# Editing a minibinder against an Enterococcus PTS fructose IIA subunit

The target was the PTS fructose IIA subunit from Enterococcus.

Target sequence: MTKVLCMSHGPLARGMVETAQFIIGKNQYLEYLCAYIDGNDDLEKTISEYVTANGVEPLIVVTDIFGGSINNEWMKYISTISSIHLIAGMNLSLVIELVVKLDSQQELTQLIQEAIKTSAQGLIYCNQLTYEEENEEF

Starting binder sequence: SSDRARMRAFLRRVVVRVQGFLDEAEGELRAERALGSSSRRGQLTRIGLRSLAKFFRRIIELAEEVLAE

Computed backbone of the complex, before any changes:
């Protein structure tokens, strides 16, 4: 069963998963790990144990920041385990869209690329919005 | 098989739950349109509510597409 894992420095991943579940409901497909909280500072061990427990099932990992220590550790796995898909950059619409699409017959790479494109459109500098955008119908 | 059945049950619950959020956003949008405020705040509120409704509608559409497979 394919899962989405959010993993972050500190509590960001927990907040993201809890907020997503507020919208789509509690489920077993969306999980989180928060590094450097409650003495959990062995990143390599934490990730290796998660990968082992996940087994051979496809996994989508969403990390907080590209090039951060969590992202860099997961990069080691994607070179040798093709069923692990890694995304750097966490936002709410991305996480929700990924979970909802997990059982689609569409190729997983395409699903991920579309979800990234769609979710990025929600990053809006609202001070520059104009009246014409309200009247746009299509 | 039981995993697929469990996922499909979850997706049906997503549709129902998110429909509630969509209905609320659409109701608020209708109320703001009926007021018809020409202020910047009113205009931005209606833009935001339309975008929010579109977001919820997309979630429902994605879930329904998977359920149709």
């Amino acid at each position: 069963m394919t899962k989405v894992l959010c993993m972050s420095h500190g509590p960001l991943a927990r907040g993201m998963v809890e907020t997503a579940q507020f919208i789509i409901g509690k489920n077993q497909y969306l999980e989180y790990l928060c590094a450097y909280i409650d003495g959990n500072d062995d990143l390599e061990k934490t990730i290796s144990e998660y990968v082992t427990a996940n087994g051979v099932e496809p996994l989508i990992v969403v990390t907080d920041i590209f090039g951060g220590s969590i992202n860099n550790e997961w990069m080691k796995y994607i070179s040798t385990i093709s069923s692990i898909h890694l995304i750097a950059g966490m936002n709410l619409s991305l996480v929700i869209e990924l979970v909802v699409k997990l059982d689609s017959q569409q190729e997983l790479t395409q699903l991920i690329q579309e979800a990234i494109k769609t979710s990025a459109q929600g990053l809006i500098y609202c001070n520059q919005l104009t009246y014409e955008e309200e009247n746009e119908e299509f | 098989s039981s995993d697929r059945a469990r996922m499909r049950a979850f997706l049906r619950r997503v549709v129902v739950r998110v429909q509630g959020f969509l209905d609320e956003a659409e109701g608020e949008l209708r109320a703001e349109r009926a007021l018809g405020s020409s202020s910047r705040r009113g205009q931005l509120t209606r833009i935001g509510l339309r975008s929010l409704a579109k977001f919820f509608r997309r979630i429902i559409e994605l879930a329904e597409e998977v359920l149709a497979e």

All structures and binding effects described here were computed, and none was measured.

## 1. Positions 21 and 69

The first candidate put proline in place of the binder's Phe21 and serine in place of its Glu69. Phe21 had rested against the target's Phe22 and Ile23, while Glu69 had hydrogen-bonded to the target's Ser104 and Gln105.

By the model's reckoning, this was a weaker binder than the starting design, which remained the working design. Pro21 made no lasting contact, and Ser69 only grazed Gln105. Lost packing, lost hydrogen bonds and proline's strain on the first helix may all have contributed.

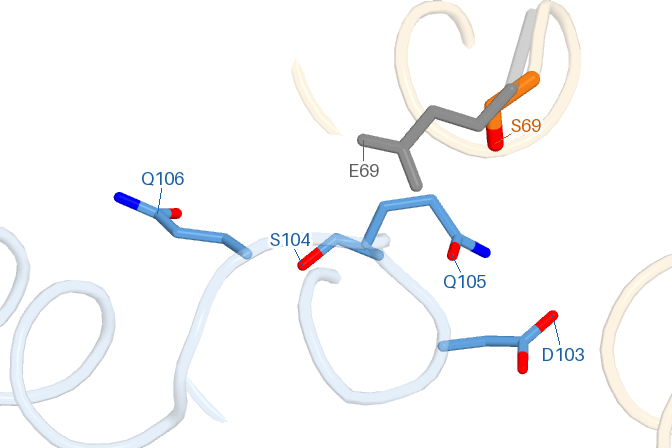
Serine in place of Glu69 near the target's Ser104 and Gln105, with the old side chain gray, the new one orange and target residues blue. In every panel, a dashed line is a polar contact in that particular model; the text follows the consensus of the predictions, so the two can differ.

## 2. Positions 3, 43 and 58

Tyrosine went in place of Asp3, asparagine in place of Gln43 and serine in place of Arg58. On the target, Asp3 had brushed Met1 and Tyr29, Gln43 had touched Tyr131, and Arg58 had formed a salt bridge with Glu97.

The candidate was predicted to grip more loosely than the working design. Tyr3 met the target's Met1 and Asn43 kept Tyr131, but Ser58 reached nothing. The missing salt bridge was one possible cost.

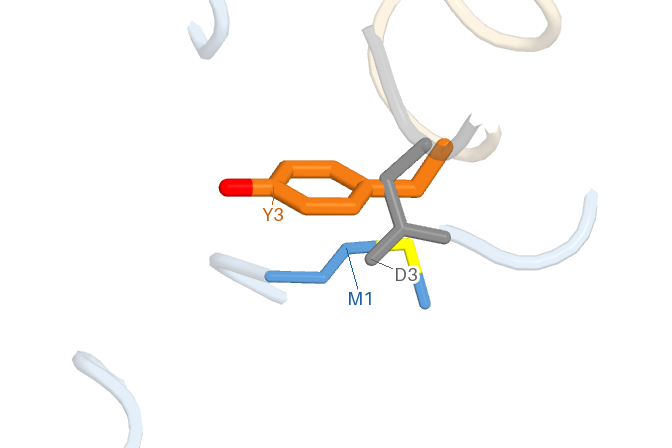
Tyrosine in place of Asp3, beside the target's Met1.

## 3. Positions 17, 56 and 58

This candidate had methionine in place of Arg17, lysine in place of Phe56 and glutamine in place of Arg58. Arg17 had hydrogen-bonded to the target's backbone at Phe22 and Ile23, Phe56 had skimmed that isoleucine, and Arg58 had paired with the target's Glu97.

It was expected to bind far less tightly, and the model could not place it reliably. Methionine cannot supply arginine's hydrogen bonds, but without a dependable structure any explanation was tentative.

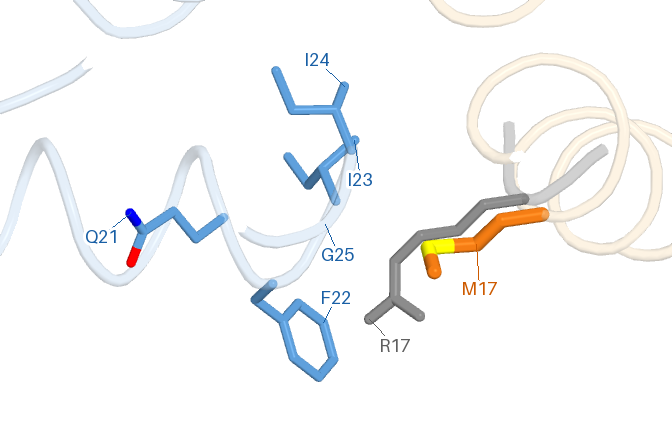
Methionine in place of Arg17, with target residues Gln21 through Gly25.

## 4. Positions 7 and 58

Phenylalanine went in place of Met7, which had lain against the target's Tyr29, Leu102 and Asp103. Asparagine went in place of Arg58, the partner of the target's Glu97.

Predicted binding improved, and this became the working design. Phe7 kept methionine's contacts and added the target's Met1, while Asn58 lost touch with the target. The ring probably filled this partly hydrophobic site better, although neither edit was tested alone.

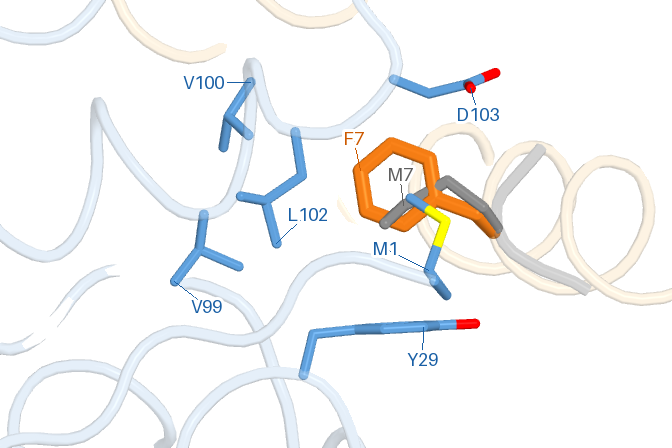
Phenylalanine in place of Met7, among the target's Met1, Tyr29, Leu102 and Asp103.

## 5. Positions 7 and 21

Next came asparagine in place of Phe7 and valine in place of Phe21. The former ring had sat by the target's Met1, Tyr29, Leu102 and Asp103, the latter by its Phe22 and Ile23.

With these edits in place, computed binding fell sharply. Asn7 lost Met1 and Leu102, and Val21 fell short of the target. Both smaller side chains likely left hydrophobic surface uncovered.

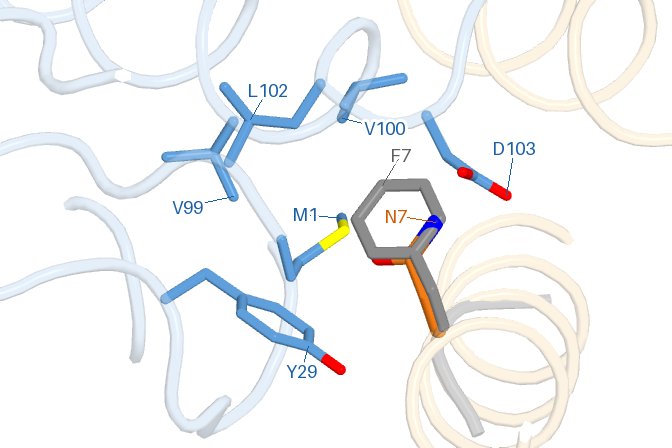
Asparagine in place of Phe7, near the target's Met1, Tyr29, Leu102 and Asp103.

## 6. Positions 4 and 40

Threonine went in place of Arg4, which had formed a salt bridge with the target's Asp103. Leucine went in place of Arg40, which had lightly touched the target's Asn127 and Leu129.

The model suggested lower affinity than the working design had. Leu40 found the target's Tyr131, but Thr4 scarcely reached Asp103. The new packing apparently did not repay the lost charge pair.

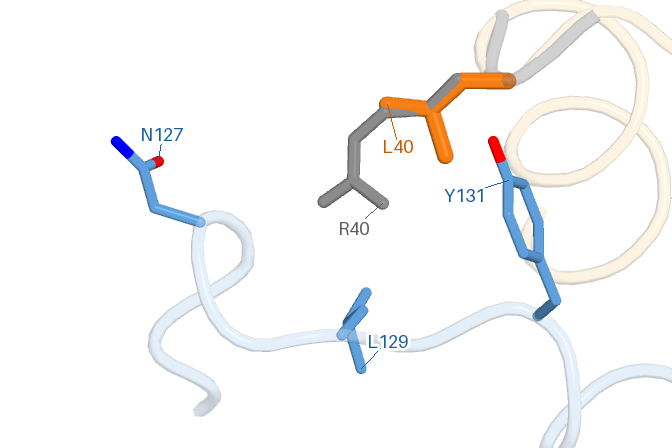
Leucine in place of Arg40, with the target's Asn127, Leu129 and Tyr131.

## 7. Positions 54 and 66

The edits were arginine in place of Lys54, which had no lasting contact, and phenylalanine in place of Val66, which had nestled against the target's Asp103 and Ser104.

The model rated this a much weaker binder. Arg54 reached the target's Phe138, but Phe66 lost Ser104, and the binder's Arg17 and Glu69 both lost hydrogen bonding. The ring may have been too bulky to sit against this loop.

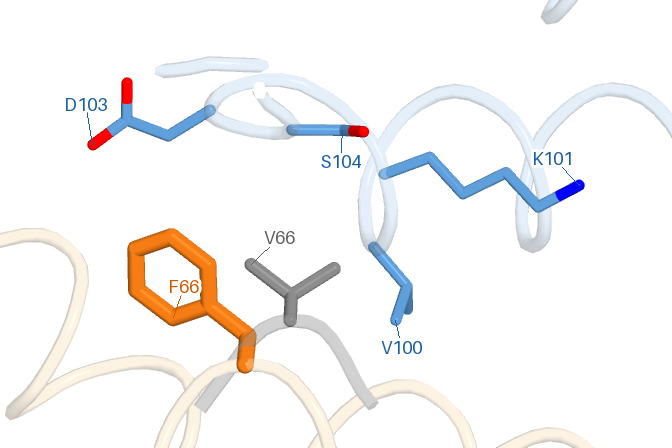
Phenylalanine in place of Val66, beside the target's Asp103 and Ser104.

## 8. Positions 21 and 43

Proline in place of Phe21 was now paired with asparagine in place of Gln43. On the target, Phe21 had covered Phe22 and Ile23, and Gln43 had touched Tyr131 and Glu134.

The predicted grip was far looser. Pro21 made no stable contact, Asn43 kept only Tyr131, and the binder's Val18 and Ile47 lost packing too. A proline-distorted helix could explain such scattered losses.

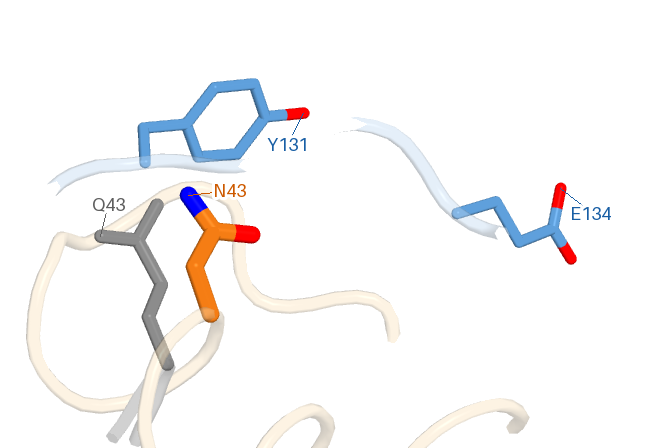
Asparagine in place of Gln43, with the target's Tyr131 and Glu134.

## 9. Positions 21, 59 and 69

This candidate carried aspartate in place of Phe21, lysine in place of Ile59 and aspartate in place of Glu69. These had contacted the target's Phe22 and Ile23, its Ile96, and its Ser104 and Gln105, respectively.

It was expected to bind much less tightly, and no trustworthy bound arrangement emerged. Burying charges against hydrophobic residues is costly, which probably counted against Asp21 and Lys59.

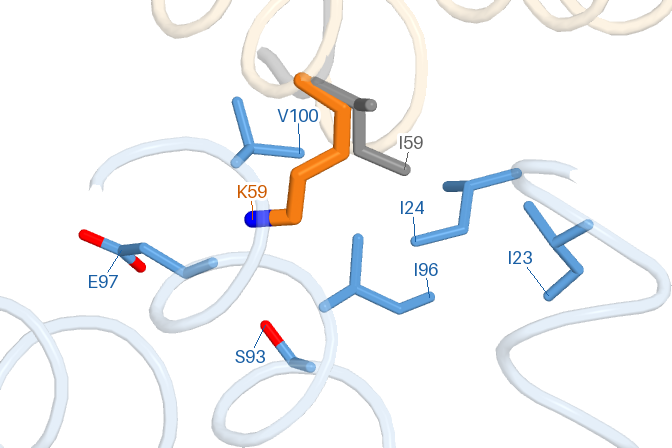
Lysine in place of Ile59, near the target's Ile23, Ile24, Ile96 and Val100.

## 10. Positions 6, 7 and 46

Lysine went in place of Arg6, leucine in place of Phe7 and proline in place of Arg46. On the target, Arg6 had grazed Gln28 and Tyr29, Phe7 had filled the site by Met1 and Tyr29, and Arg46 had paired with Glu134.

Modelled binding weakened greatly. Lys6 changed little, Leu7 lost Met1, and Pro46 gave up the salt bridge. Proline within the second helix was a plausible main cause.

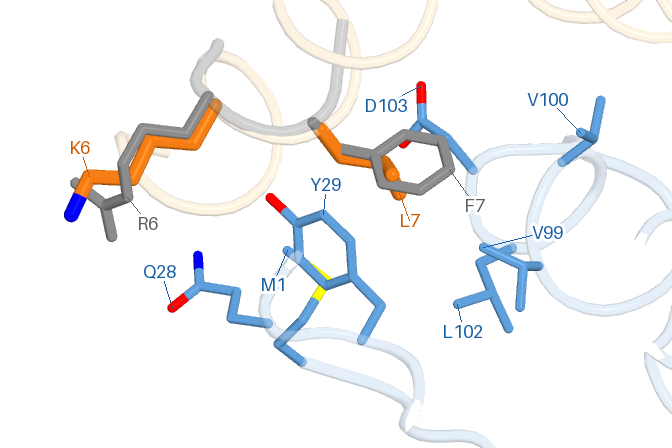
Leucine in place of Phe7 and lysine in place of Arg6, near the target's Met1, Gln28 and Tyr29.

## 11. Positions 7 and 69

Histidine went in place of Phe7, which had packed against the target's Met1, Tyr29, Leu102 and Asp103. Glutamine went in place of Glu69, which had hydrogen-bonded to the target's Ser104 and Gln105.

Predicted binding fell. His7 gained a hydrogen bond to the target's Val99 backbone but lost Met1 and Asp103, while Gln69 lost the bond to Ser104. A polar ring seemed a poor substitute for phenylalanine.

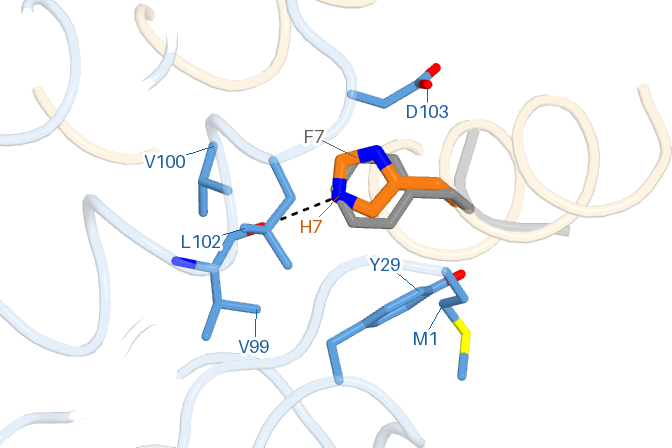
Histidine in place of Phe7, near the target's Tyr29, Val99 and Leu102.

## 12. Positions 58, 62 and 69

The edits were arginine in place of Asn58, methionine in place of Leu62 and glutamine in place of Glu69. Asn58 had stood clear of the target, Leu62 had leaned on its Glu97 and Lys101, and Glu69 had bonded to its Ser104 and Gln105.

The model suggested higher affinity, and all these edits entered the working design. Arg58 restored the salt bridge to Glu97, despite the like charge of Lys101 nearby. Met62 kept leucine's partners, and Gln69 held Gln105. The salt bridge was the clearest gain, though its effect was not isolated.

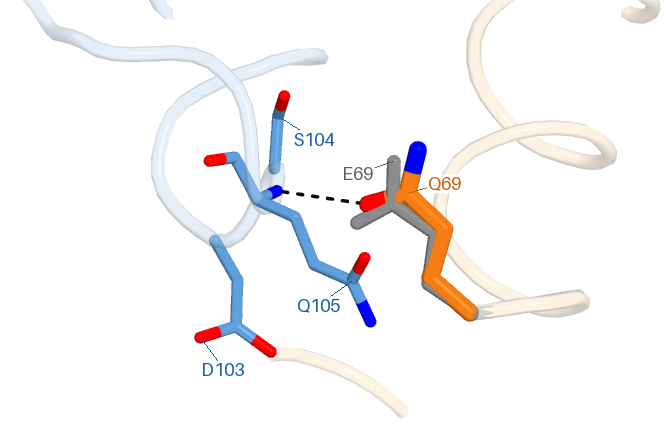
Glutamine in place of Glu69, with the target's Asp103, Ser104 and Gln105.

## 13. Positions 10 and 17

Isoleucine went in place of Phe10, which had spanned the target's Ile24, Asn27, Tyr29 and Val99. Serine went in place of Arg17, which had bonded to the target's backbone at Phe22 and Ile23.

By the model's reckoning, this binder was far weaker. Ile10 lost Ile24 and Val99, and Ser17 kept only the bond to Ile23. Both side chains were probably too short.

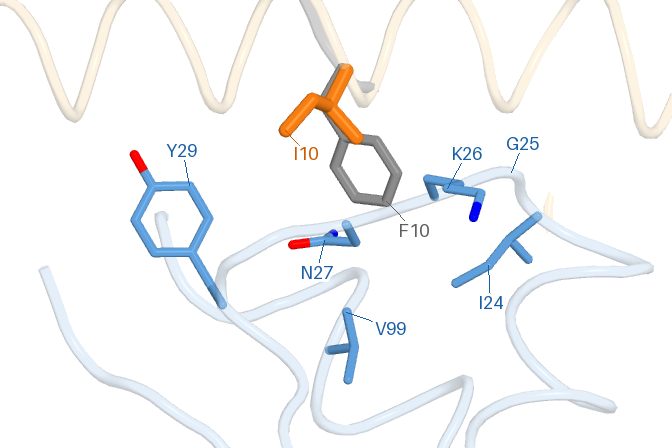
Isoleucine in place of Phe10, among the target's Ile24, Asn27, Tyr29 and Val99.

## 14. Positions 8 and 26

Asparagine went in place of Arg8, which had brushed the target's Asp103, and lysine in place of Glu26, which had no regular partner.

The candidate was predicted to grip more tightly and became the working design. Asn8 made no lasting contact, but Lys26 and the binder's Leu22 packed against the target's terminal Phe138. The binder's Arg46 switched its salt bridge from Glu134 to Glu133. Reversing the charge at position 26 may have helped attract this acidic tail.

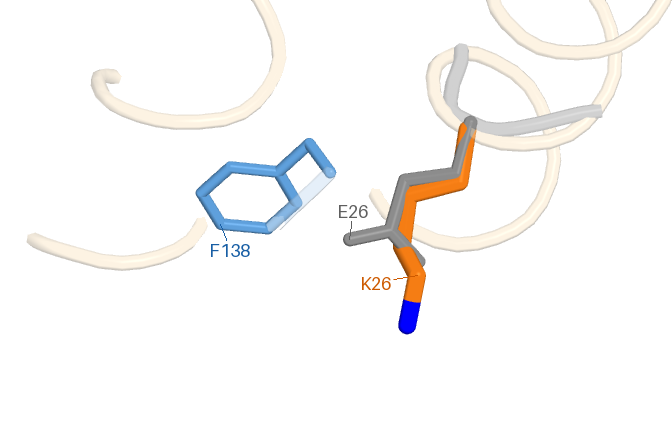
Lysine in place of Glu26, beside the target's Phe138.

## 15. Positions 43 and 64

Tyrosine went in place of Gln43, which had touched the target's Tyr131, and arginine in place of Glu64, which had no steady partner.

This candidate was expected to bind about as well as the working design, which was kept. Tyr43 hydrogen-bonded to the target's backbone at Thr130 and Glu132, while Arg64 stayed clear. The binder's Ile47 lost Tyr131, so tail contacts may have been traded without net gain.

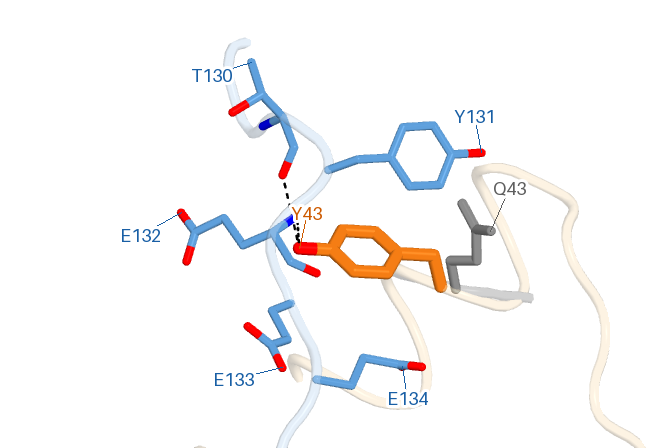
Tyrosine in place of Gln43, along target residues Thr130 through Glu134.

## 16. Positions 46 and 59

Lysine went in place of Arg46, the salt-bridge partner of the target's Glu133, and serine in place of Ile59, which had packed against the target's Ile96.

Computed binding weakened markedly. Lys46 touched the target's Tyr131 but formed no salt bridge, and Ser59 hardly reached Ile96. A small polar residue probably left a gap in the hydrophobic interface.

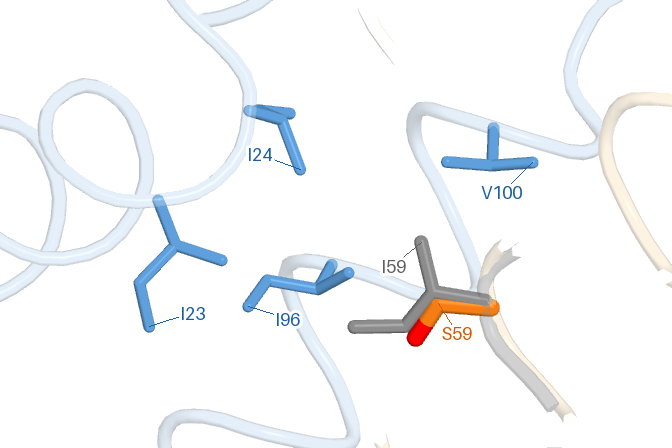
Serine in place of Ile59, near the target's Ile96 and Val100.

## 17. Positions 7 and 55

Glutamine went in place of Phe7, from the site lined by the target's Met1, Tyr29 and Leu102. Histidine went in place of Phe55, which had rested on the target's Ser93.

Predicted binding fell steeply. Gln7 hydrogen-bonded to the target's Asn27 and Val99 but lost Tyr29 and Leu102, and His55 only skimmed Ser93. Hydrogen bonds again seemed unable to replace aromatic packing.

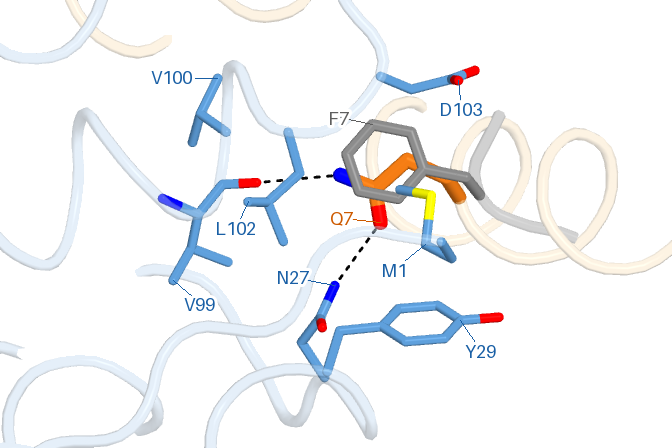
Glutamine in place of Phe7, near the target's Asn27, Tyr29, Val99 and Leu102.

## 18. Positions 54 and 66

Leucine went in place of Lys54, now touching the target's Phe138, and histidine in place of Val66, which had sat against the target's Asp103 and Ser104.

The model suggested far lower affinity. Leu54 kept Phe138, and His66 bonded to the Asp103 backbone, but both His66 and the binder's Gln69 lost Ser104. As with phenylalanine, a ring here may have crowded the loop.

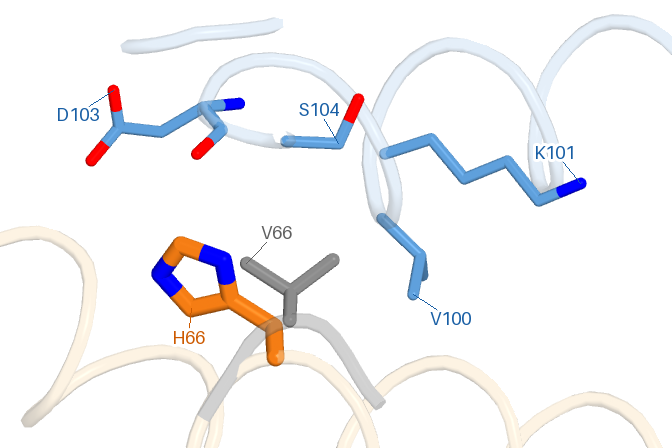
Histidine in place of Val66, beside the target's Asp103 and Ser104.

## What the predictions favored

Candidate 14 was the best design, with a confidently modelled interface and far stronger predicted binding than the start. It carried Phe7, Asn8, Lys26, Met62 and Gln69, with Arg58 restored.

Final binder sequence: SSDRARFNAFLRRVVVRVQGFLDEAKGELRAERALGSSSRRGQLTRIGLRSLAKFFRRIIEMAEEVLAQ

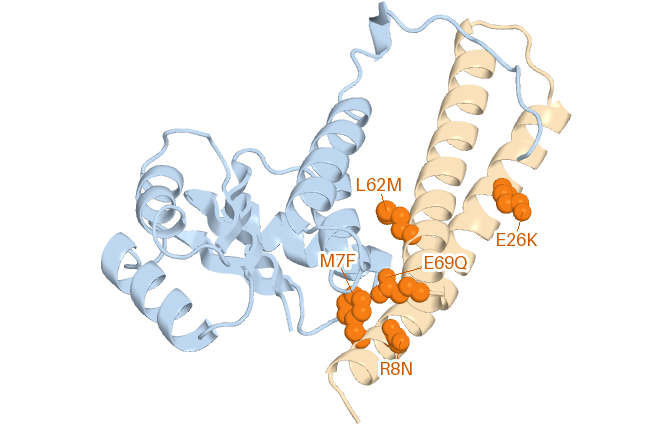
The final complex, with the target pale blue, the binder pale orange and side chains that differ from the start as orange spheres.

Because edits always came in groups, preferences at single positions remained inferences. The predictions favored phenylalanine at binder positions 7, 10 and 21, covering the target's Tyr29, Ile24 and Phe22 and their neighbors. Arg17 supplied hydrogen bonds to the target's backbone alongside them. On the second helix, the predictions favored Phe55 against the target's Ser93, hydrophobic Ile59 against its Ile96, and compact Val66 against its Asp103 and Ser104.

Around this core, they favored arginines at binder positions 4, 46 and 58, facing the target's Asp103, Glu133 and Glu97, and lysine at 26 beside its acidic tail. They disfavored prolines within the helices, small or polar replacements for the core hydrophobic residues, and rings at position 66.